# Interface mutations in a minibinder designed against an Rrf2 family transcriptional regulator

The target is an Rrf2 family transcriptional regulator from unclassified Planctomycetota, possibly a single domain of the protein.

Target sequence: MDVIRRNTDYAMRLVVGLVGNYDKTPVSARQLAKNQDVPYDLACKLLQKLASAELVKSSMGASGGFELAKAPDKISLYEIVKAVQGGICLNRCVPDPKSCPNSCSCGISKKLIDLQDYIDEYLKKIMLSNL

Starting binder sequence: GPSPSEEEDAALAFDIGSMRRMLRDLEEARRRGKDVDDYIRRLRRKIREAERARRAGAPLESVLDADLLEGVNDALD

The predicted pose of the binder on its target:
């Protein structure tokens, strides 16, 4: 199982594809999907998730489309991961230790939570402007 | 540039190509033991529907199923 899931990877492509047009003209969903090699209907779904997280915004009209909701130096990889997959999950016990079949109040689960926090903090430091 | 009808046909052709690649990935995952038979059946049906729509000149929106494609990707993870 990949730590960054396929749909999150697609969403990252879409967001990166909007960097060059920030403060210029919006990019249509069709053009963005084609440019980033993402199927159009999947791109629409992911752009909706990204808009709900206030990472992109849409506009209507002849010159309408999608654009970043804020500057590339203000959008982290962490925000994209959270918007699409809800976070990094190192195993099934980490997000909810009480749901673990082994009743994990164990030291292993605590260490994995610490590692997950470290990964989250690392992702928060990677901005779109650094890519 | 291309007319709206030509853009719609190109978009549908692109999505069919993408779905065919995803189907190949699902079939490989099945050969490796993943339980993806339901996704394979649903994606094959979706491809047939998209091909019929393309032959009929139907708009791309008549065959959209973003939830299926999202789910296929989740299953391939």
């Amino acid at each position: 199982m990949d730590v960054i899931r396929r749909n999150t990877d697609y969403a990252m492509r879409l967001v990166v594809g909007l960097v060059g047009n920030y403060d210029k003209t919006p990019v249509s969903a069709r053009q963005l999907a084609k440019n980033q090699d993402v199927p159009y209907d999947l791109a629409c779904k992911l752009l909706q998730k990204l808009a709900s997280a206030e990472l992109v915004k849409s506009s209507m009209g002849a010159s309408g489309g999608f654009e970043l909701a804020k500057a590339p130096d203000k959008i982290s990889l962490y925000e994209i991961v959270k918007a699409v997959q809800g976070g990094i999950c190192l195993n099934r016990c980490v997000p909810d230790p009480k749901s673990c079949p082994n009743s994990c109040s164990c030291g292993i689960s605590k260490k994995l939570i610490d590692l997950q926090d470290y990964i989250d903090e690392y992702l928060k430091k990677i901005m779109l402007s650094n890519l | 540039g291309p007319s709206p009808s030509e853009e719609e046909d190109a978009a549908l052709a692109f999505d069919i190509g993408s779905m065919r690649r995803m189907l190949r990935d699902l079939e490989e995952a099945r050969r490796r033991g993943k339980d993806v038979d339901d996704y394979i059946r649903r994606l094959r049906r979706k491809i047939r529907e998209a091909e019929r729509a393309r032959r009929a000149g139907a708009p791309l929106e008549s065959v959209l199923d973003a939830d299926l494609l999202e789910g296929v990707n989740d299953a391939l993870d």

All structures and effects on binding are computational predictions, not measurements.

1. The N73E mutant alters a residue in binder helix 3 that lies against target R6, N7 and Y10 and hydrogen-bonds to N7. The mutation is predicted to spare affinity, and the parent sequence is kept. The glutamate gives up N7 but forms a salt bridge with target R6 and a hydrogen bond to Y10, probably an even exchange.

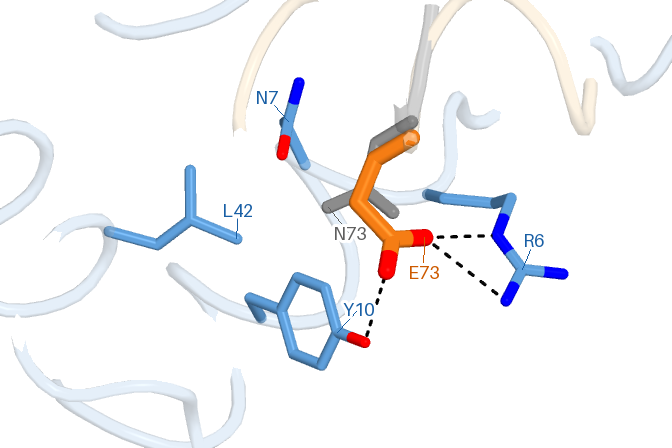
Binder N73E with target R6, N7, Y10 and L42; in the close-ups, the old side chain is gray, the new one orange and the target's residues blue. In every panel, a dashed line is a polar contact in that particular model; the description keeps to bonds found in a majority of the models.

2. E8M, D25Q and D77E are made together. Binder E8 pairs with target R30, D25 only grazes target R6, and the terminal D77 forms salt bridges with target R5 and R6. We would expect binding to be far weaker than the parent's, and the mutant is dropped. M8 finds no stable partner, Q25 remains marginal, and E77 stays beside both arginines without bridging to them. The lost charge pairs are a plausible cause, though their effects cannot be separated.

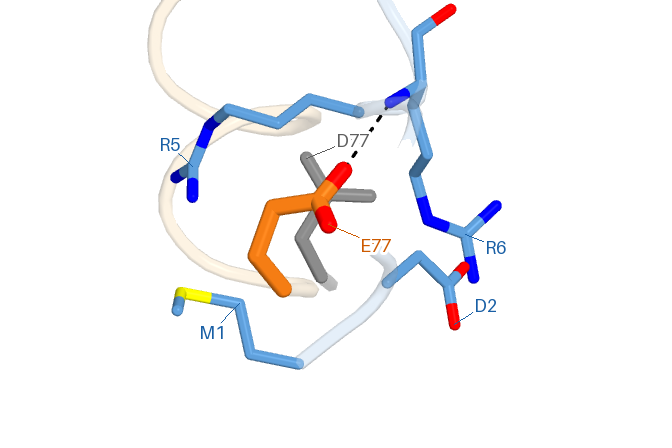
Binder D77E with target M1, D2, R5 and R6.

3. E61D shortens a binder loop residue that forms a salt bridge with target R30. With E61D, the binder is predicted to grip the target about as well, so the parent stands. The aspartate no longer reaches R30 and only brushes target Y40, suggesting that this bridge is dispensable.

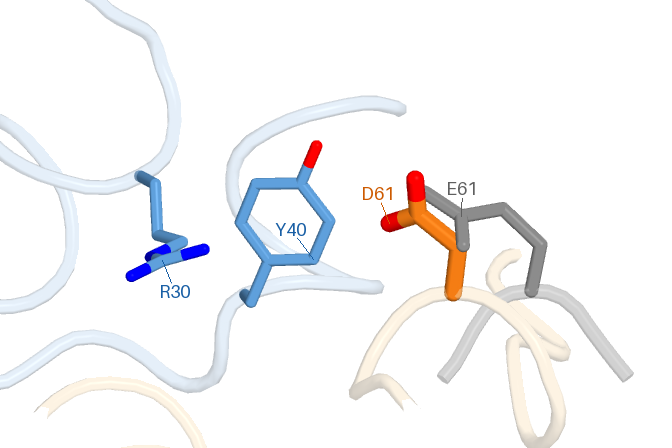
Binder E61D with target R30 and Y40.

4. This mutant combines E8D, F14H and L64M. Binder E8 pairs with target R30, F14 rests on the target loop at D37 and V38, and L64 meets target Y40 and D41. The mutations boost predicted affinity, and the mutant becomes the parent sequence. D8 keeps the salt bridge, H14 adds a hydrogen bond to target D37, and M64 extends to target C44. A polar ring may suit the acidic loop better than phenylalanine does, but no single mutation can be credited.

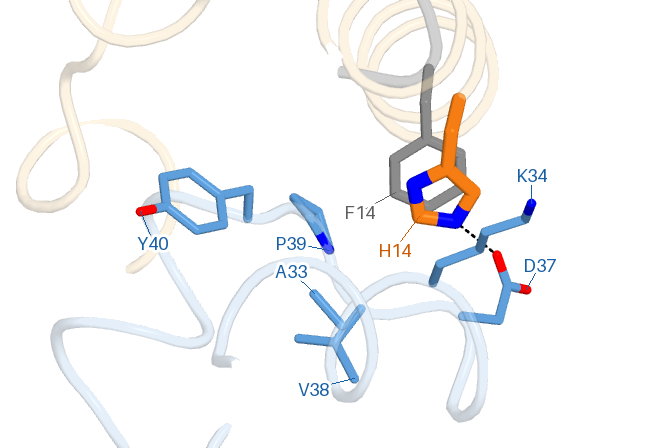
Binder F14H with target A33, K34 and D37 to Y40.

5. R21H, L69S and D77G replace binder residues that respectively pair with target D37, cover target P39, D41 and L42, and lie along target R5 and R6. Binding is expected to be far weaker than the parent's, and none is retained. H21 loses its partner, S69 offers only a hydrogen bond to target D41, and G77 holds target R6 through the backbone alone. Losing a salt bridge along with nonpolar contact probably accounts for the decline.

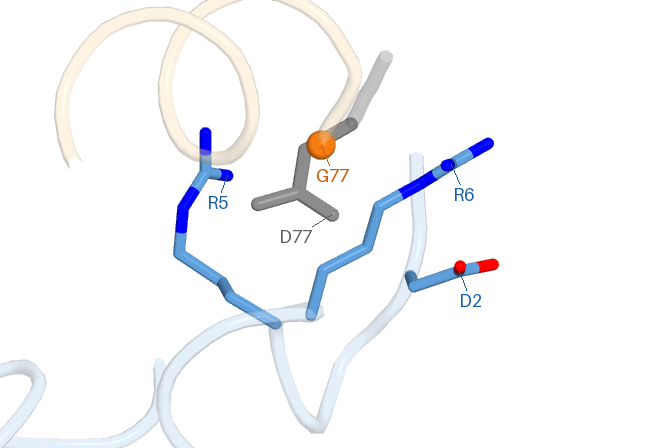
Binder D77G with target D2, R5 and R6.

6. D15N changes a residue in binder helix 1 that contacts target P39 and Y40, hydrogen-bonds to the Y40 backbone and sits near target D41. With D15N, the modelled binder grips the target better, and this becomes the parent sequence. The asparagine keeps the backbone bond and adds a hydrogen bond to D41. The likely reason is that an amide of similar size turns repulsion between carboxylates into a favorable interaction.

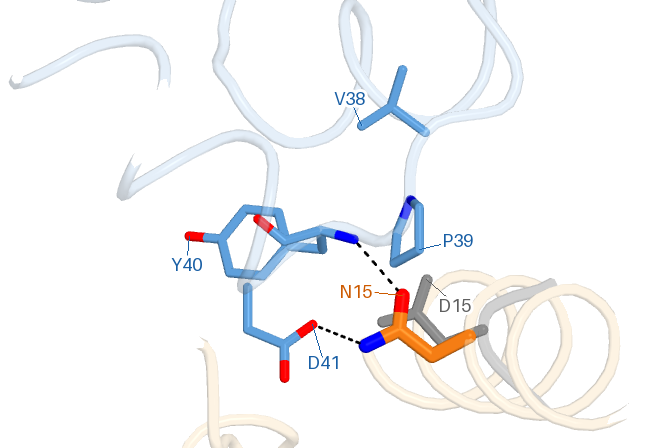
Binder D15N with target V38, P39, Y40 and D41.

7. S18Y replaces a small residue of binder helix 1 that touches target P39. The mutation is predicted to compromise affinity and is not kept. The tyrosine retains P39 and hydrogen-bonds to target Y10, while binder H14 exchanges its bonds to the backbone of target A33 and V38 for one to D37. The rigid ring may fit poorly here, although the contacts give no clear explanation.

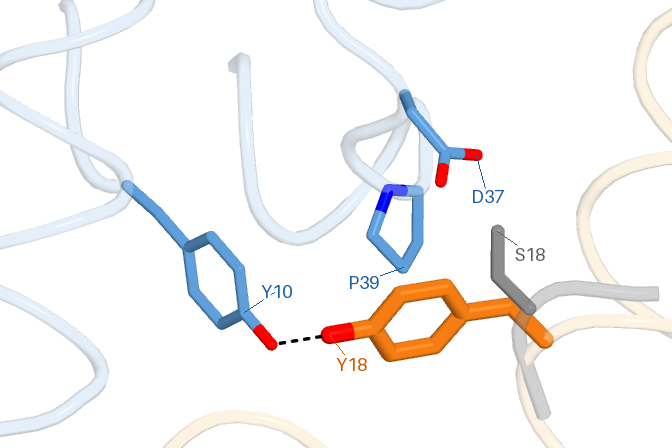
Binder S18Y with target Y10, D37 and P39.

8. S18T and L60I alter binder residues that rest on target P39 and Y40, respectively. We would expect binding on par with the parent's, and the parent is retained. Both new side chains keep the same partners, consistent with small changes in shape being tolerated.

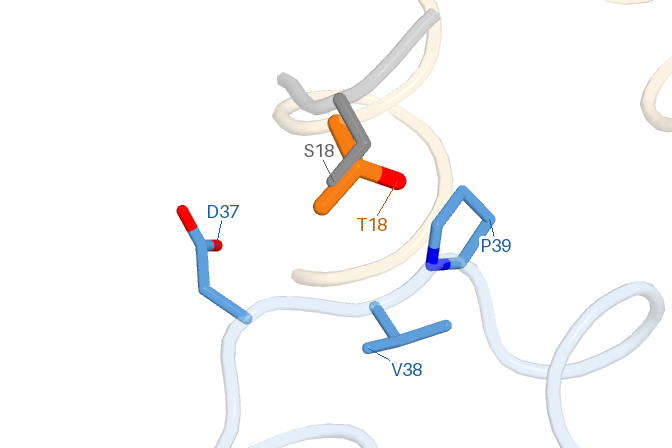
Binder S18T with target D37, V38 and P39.

9. In the R21F, L60Y and L76R mutant, the original binder residues pair with target D37, lie against target Y40 and flank target R6, respectively. This binder is predicted to grip far worse and is discarded. F21 loses the salt bridge, while Y60 still meets Y40. R76 pairs with target D2 but places a positive charge beside R6. That repulsion and the lost bridge to D37 may both contribute.

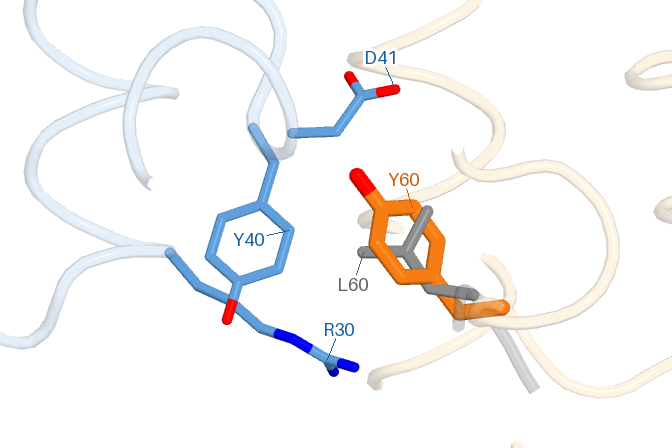
Binder L60Y with target R30, Y40 and D41.

10. N15S is paired with D77Q. Binder N15 hydrogen-bonds to target D41 and the Y40 backbone, and D77 forms a salt bridge with target R5. The mutations lower predicted affinity, leaving the parent in place. S15 keeps only the backbone bond, and neutral Q77 cannot form the bridge. Serine is probably too short to serve both partners, but either loss could be responsible.

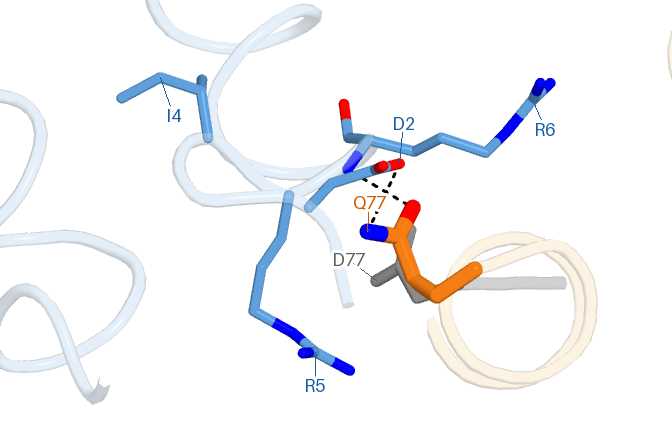
Binder D77Q with target D2, I4, R5 and R6.

11. L60Q and L76D replace the binder leucines that contact target Y40 and R6. Binding is expected to be far weaker than the parent's, and the mutant is dropped. The complex cannot be modelled with confidence, so no new contacts can be assigned. Polar groups may be poor substitutes for the leucines, either at the interface or within the binder's fold.

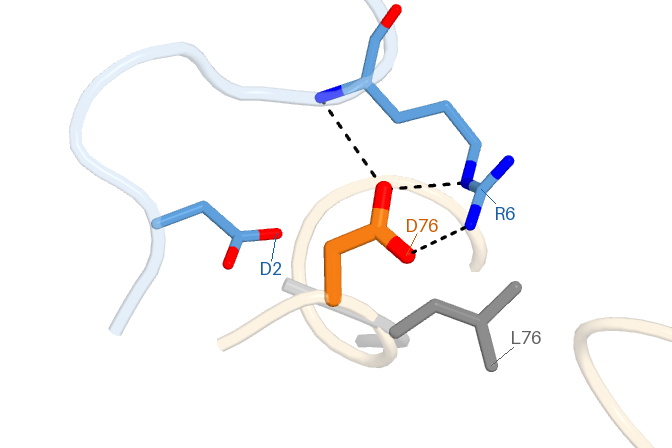
Binder L76D with target D2 and R6.

12. E7L, N73S and L76M are combined. Binder E7 has only slight contact with target R30, N73 nestles among target R6, N7 and Y10, and L76 adjoins R6. The modelled binder grips the target worse, so the parent is unchanged. L7 and M76 behave much like their predecessors, whereas S73 keeps only the hydrogen bond to N7. Since glutamate is tolerated at position 73, serine may be too small, though H14 also loses contact with the target loop.

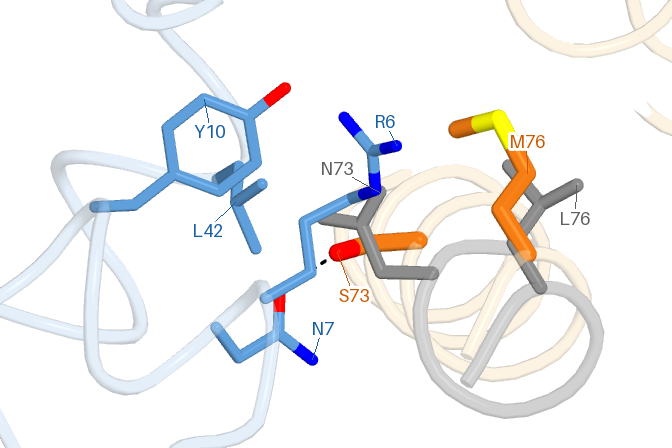
Binder N73S and L76M with target R6, N7, Y10 and L42.

13. D8E restores the starting residue at a binder position paired with target R30, and S18L replaces the serine on target P39. The mutations are predicted to boost affinity, and both enter the parent sequence. E8 maintains the salt bridge, while L18 spreads across target D37, V38 and P39. Leucine may fill space that serine and threonine leave open, without the rigid bulk of tyrosine, but its effect is not isolated from D8E.

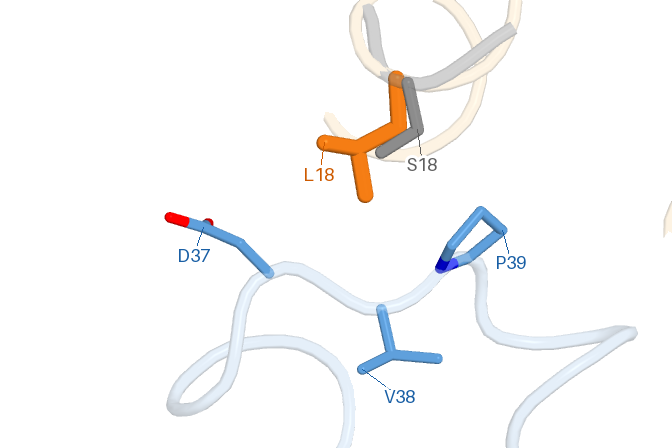
Binder S18L with target D37, V38 and P39.

14. D65S and E70D lie at or near the start of binder helix 3. The D65 backbone hydrogen-bonds to target D41, and E70 bonds to target N7 and pairs with target K45 and K49. We would expect far weaker binding than the parent's, and neither is kept. S65 adds a side-chain bond to D41, but D70 no longer reaches K49 or packs against K45. Glutamate's length probably matters, although D65 might also stabilize the start of the helix.

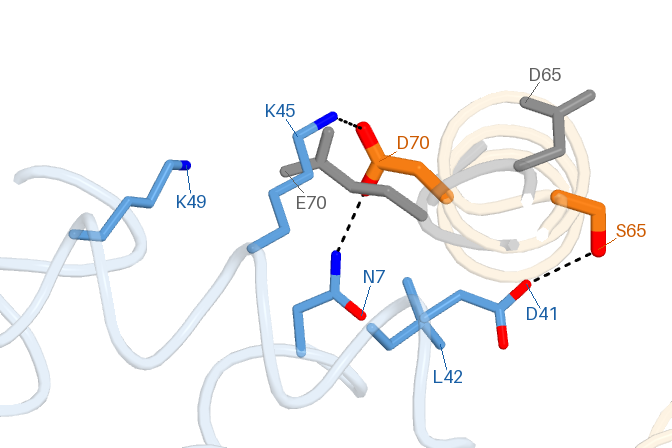
Binder E70D and D65S with target N7, D41, L42, K45 and K49.

15. M64L reverts a binder loop residue that contacts target Y40, D41 and C44. The predicted grip is about the same, and the parent keeps methionine. Leucine loses C44 but retains the others. The extra reach thus appears to add little, which hints that L64M was not the main source of the gain in mutant 4.

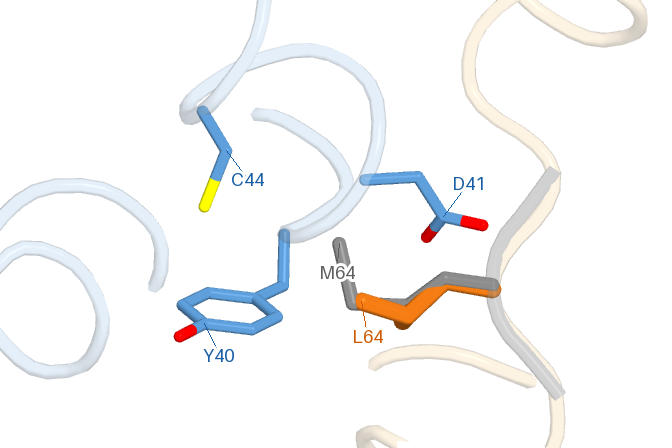
Binder M64L with target Y40, D41 and C44.

16. D65K and D77E change the binder residue whose backbone bonds to target D41 and the one that pairs with target R5. The mutations severely compromise predicted affinity and are not carried forward. K65 preserves the backbone bond, but E77 again fails to form a salt bridge, and binder N15 loses its bond to D41. These losses may explain the result, as might a positive charge at the start of helix 3, where it is generally unfavorable.

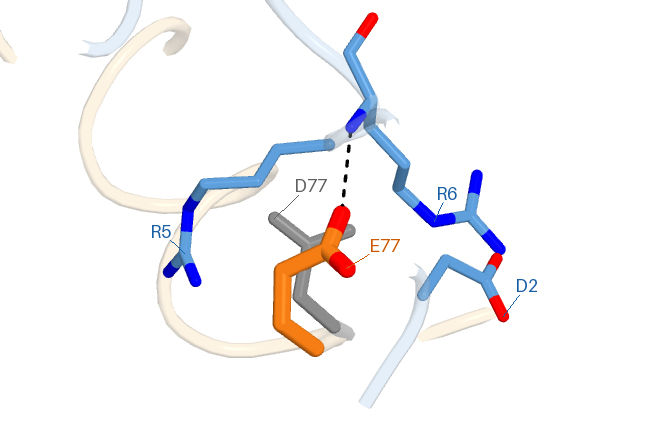
Binder D77E with target D2, R5 and R6.

17. L18R, E61Y and D74Y are introduced together. Binder L18 covers target D37 to P39, E61 engages target R30 and Y40, and D74 bonds to target R5 and N7. Binding is expected to be far weaker than the parent's, and the mutant is set aside. R18 pairs with target D37 but approaches target R13, and neither tyrosine makes firm contact. Because the bridge from position 61 was dispensable earlier, repulsion at 18 and the lost bonds at 74 are the likelier causes.

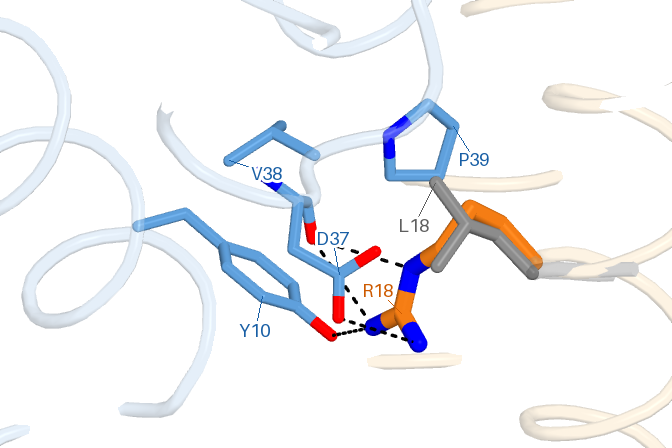
Binder L18R with target Y10, D37, V38 and P39.

18. P4S changes a residue early in binder helix 1 that has no lasting contact with the target. The modelled binder grips about equally well, and the parent is retained. The serine also stays clear of the target, which probably explains the lack of effect.

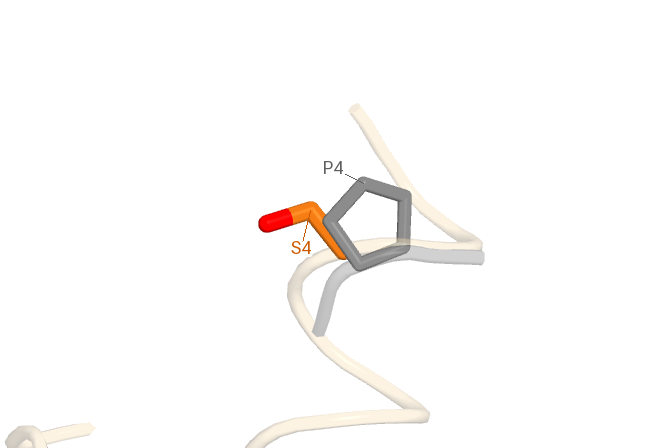
Binder P4S, with no target residue near enough to be drawn.

The best design is mutant 13, which differs from the start by F14H, D15N, S18L and L64M. It is predicted to bind far better than the starting binder, and its interface is modelled with confidence.

Final binder sequence: GPSPSEEEDAALAHNIGLMRRMLRDLEEARRRGKDVDDYIRRLRRKIREAERARRAGAPLESVMDADLLEGVNDALD

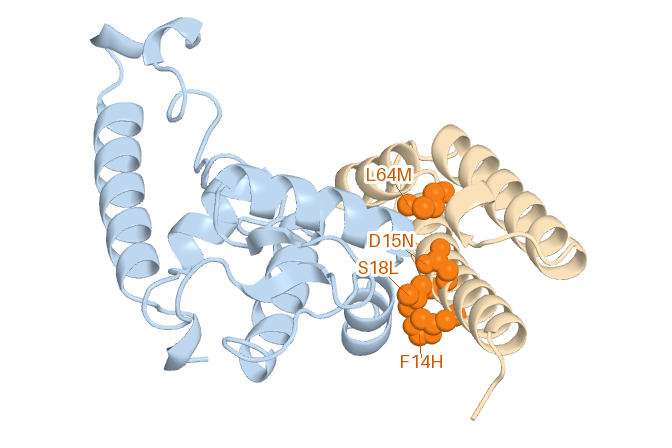
The final complex, with the target in pale blue, the binder in pale orange and side chains that differ from the start as orange spheres.

Along target D37 to D41, the predictions favor neutral side chains that fit the surface. The clearest case is asparagine at binder position 15, which bonds to target D41 and the Y40 backbone without aspartate's repulsion. Histidine at 14 and leucine at 18 are also favored, though each arrived with other mutations. Nonpolar residues at binder positions 60, 64 and 69 cover target P39 to D41, with leucine and methionine interchangeable at 64.

Opposite the target's basic residues, the predictions favor acids of suitable length: binder E8 for R30, E70 for K45 and K49, and D74 and D77 for R5. Binder position 73 accepts asparagine or glutamate against target R6 and Y10, while L76 flanks R6.

The predictions argue against an acid at binder position 15 and tyrosine at 18. On the less certain evidence of combined mutations, they also disfavor positive charge near target R6 or R13, small polar residues at binder positions 69 and 73, polar replacements for L60 and L76, shortening E70, and replacing R21, D65 or D77.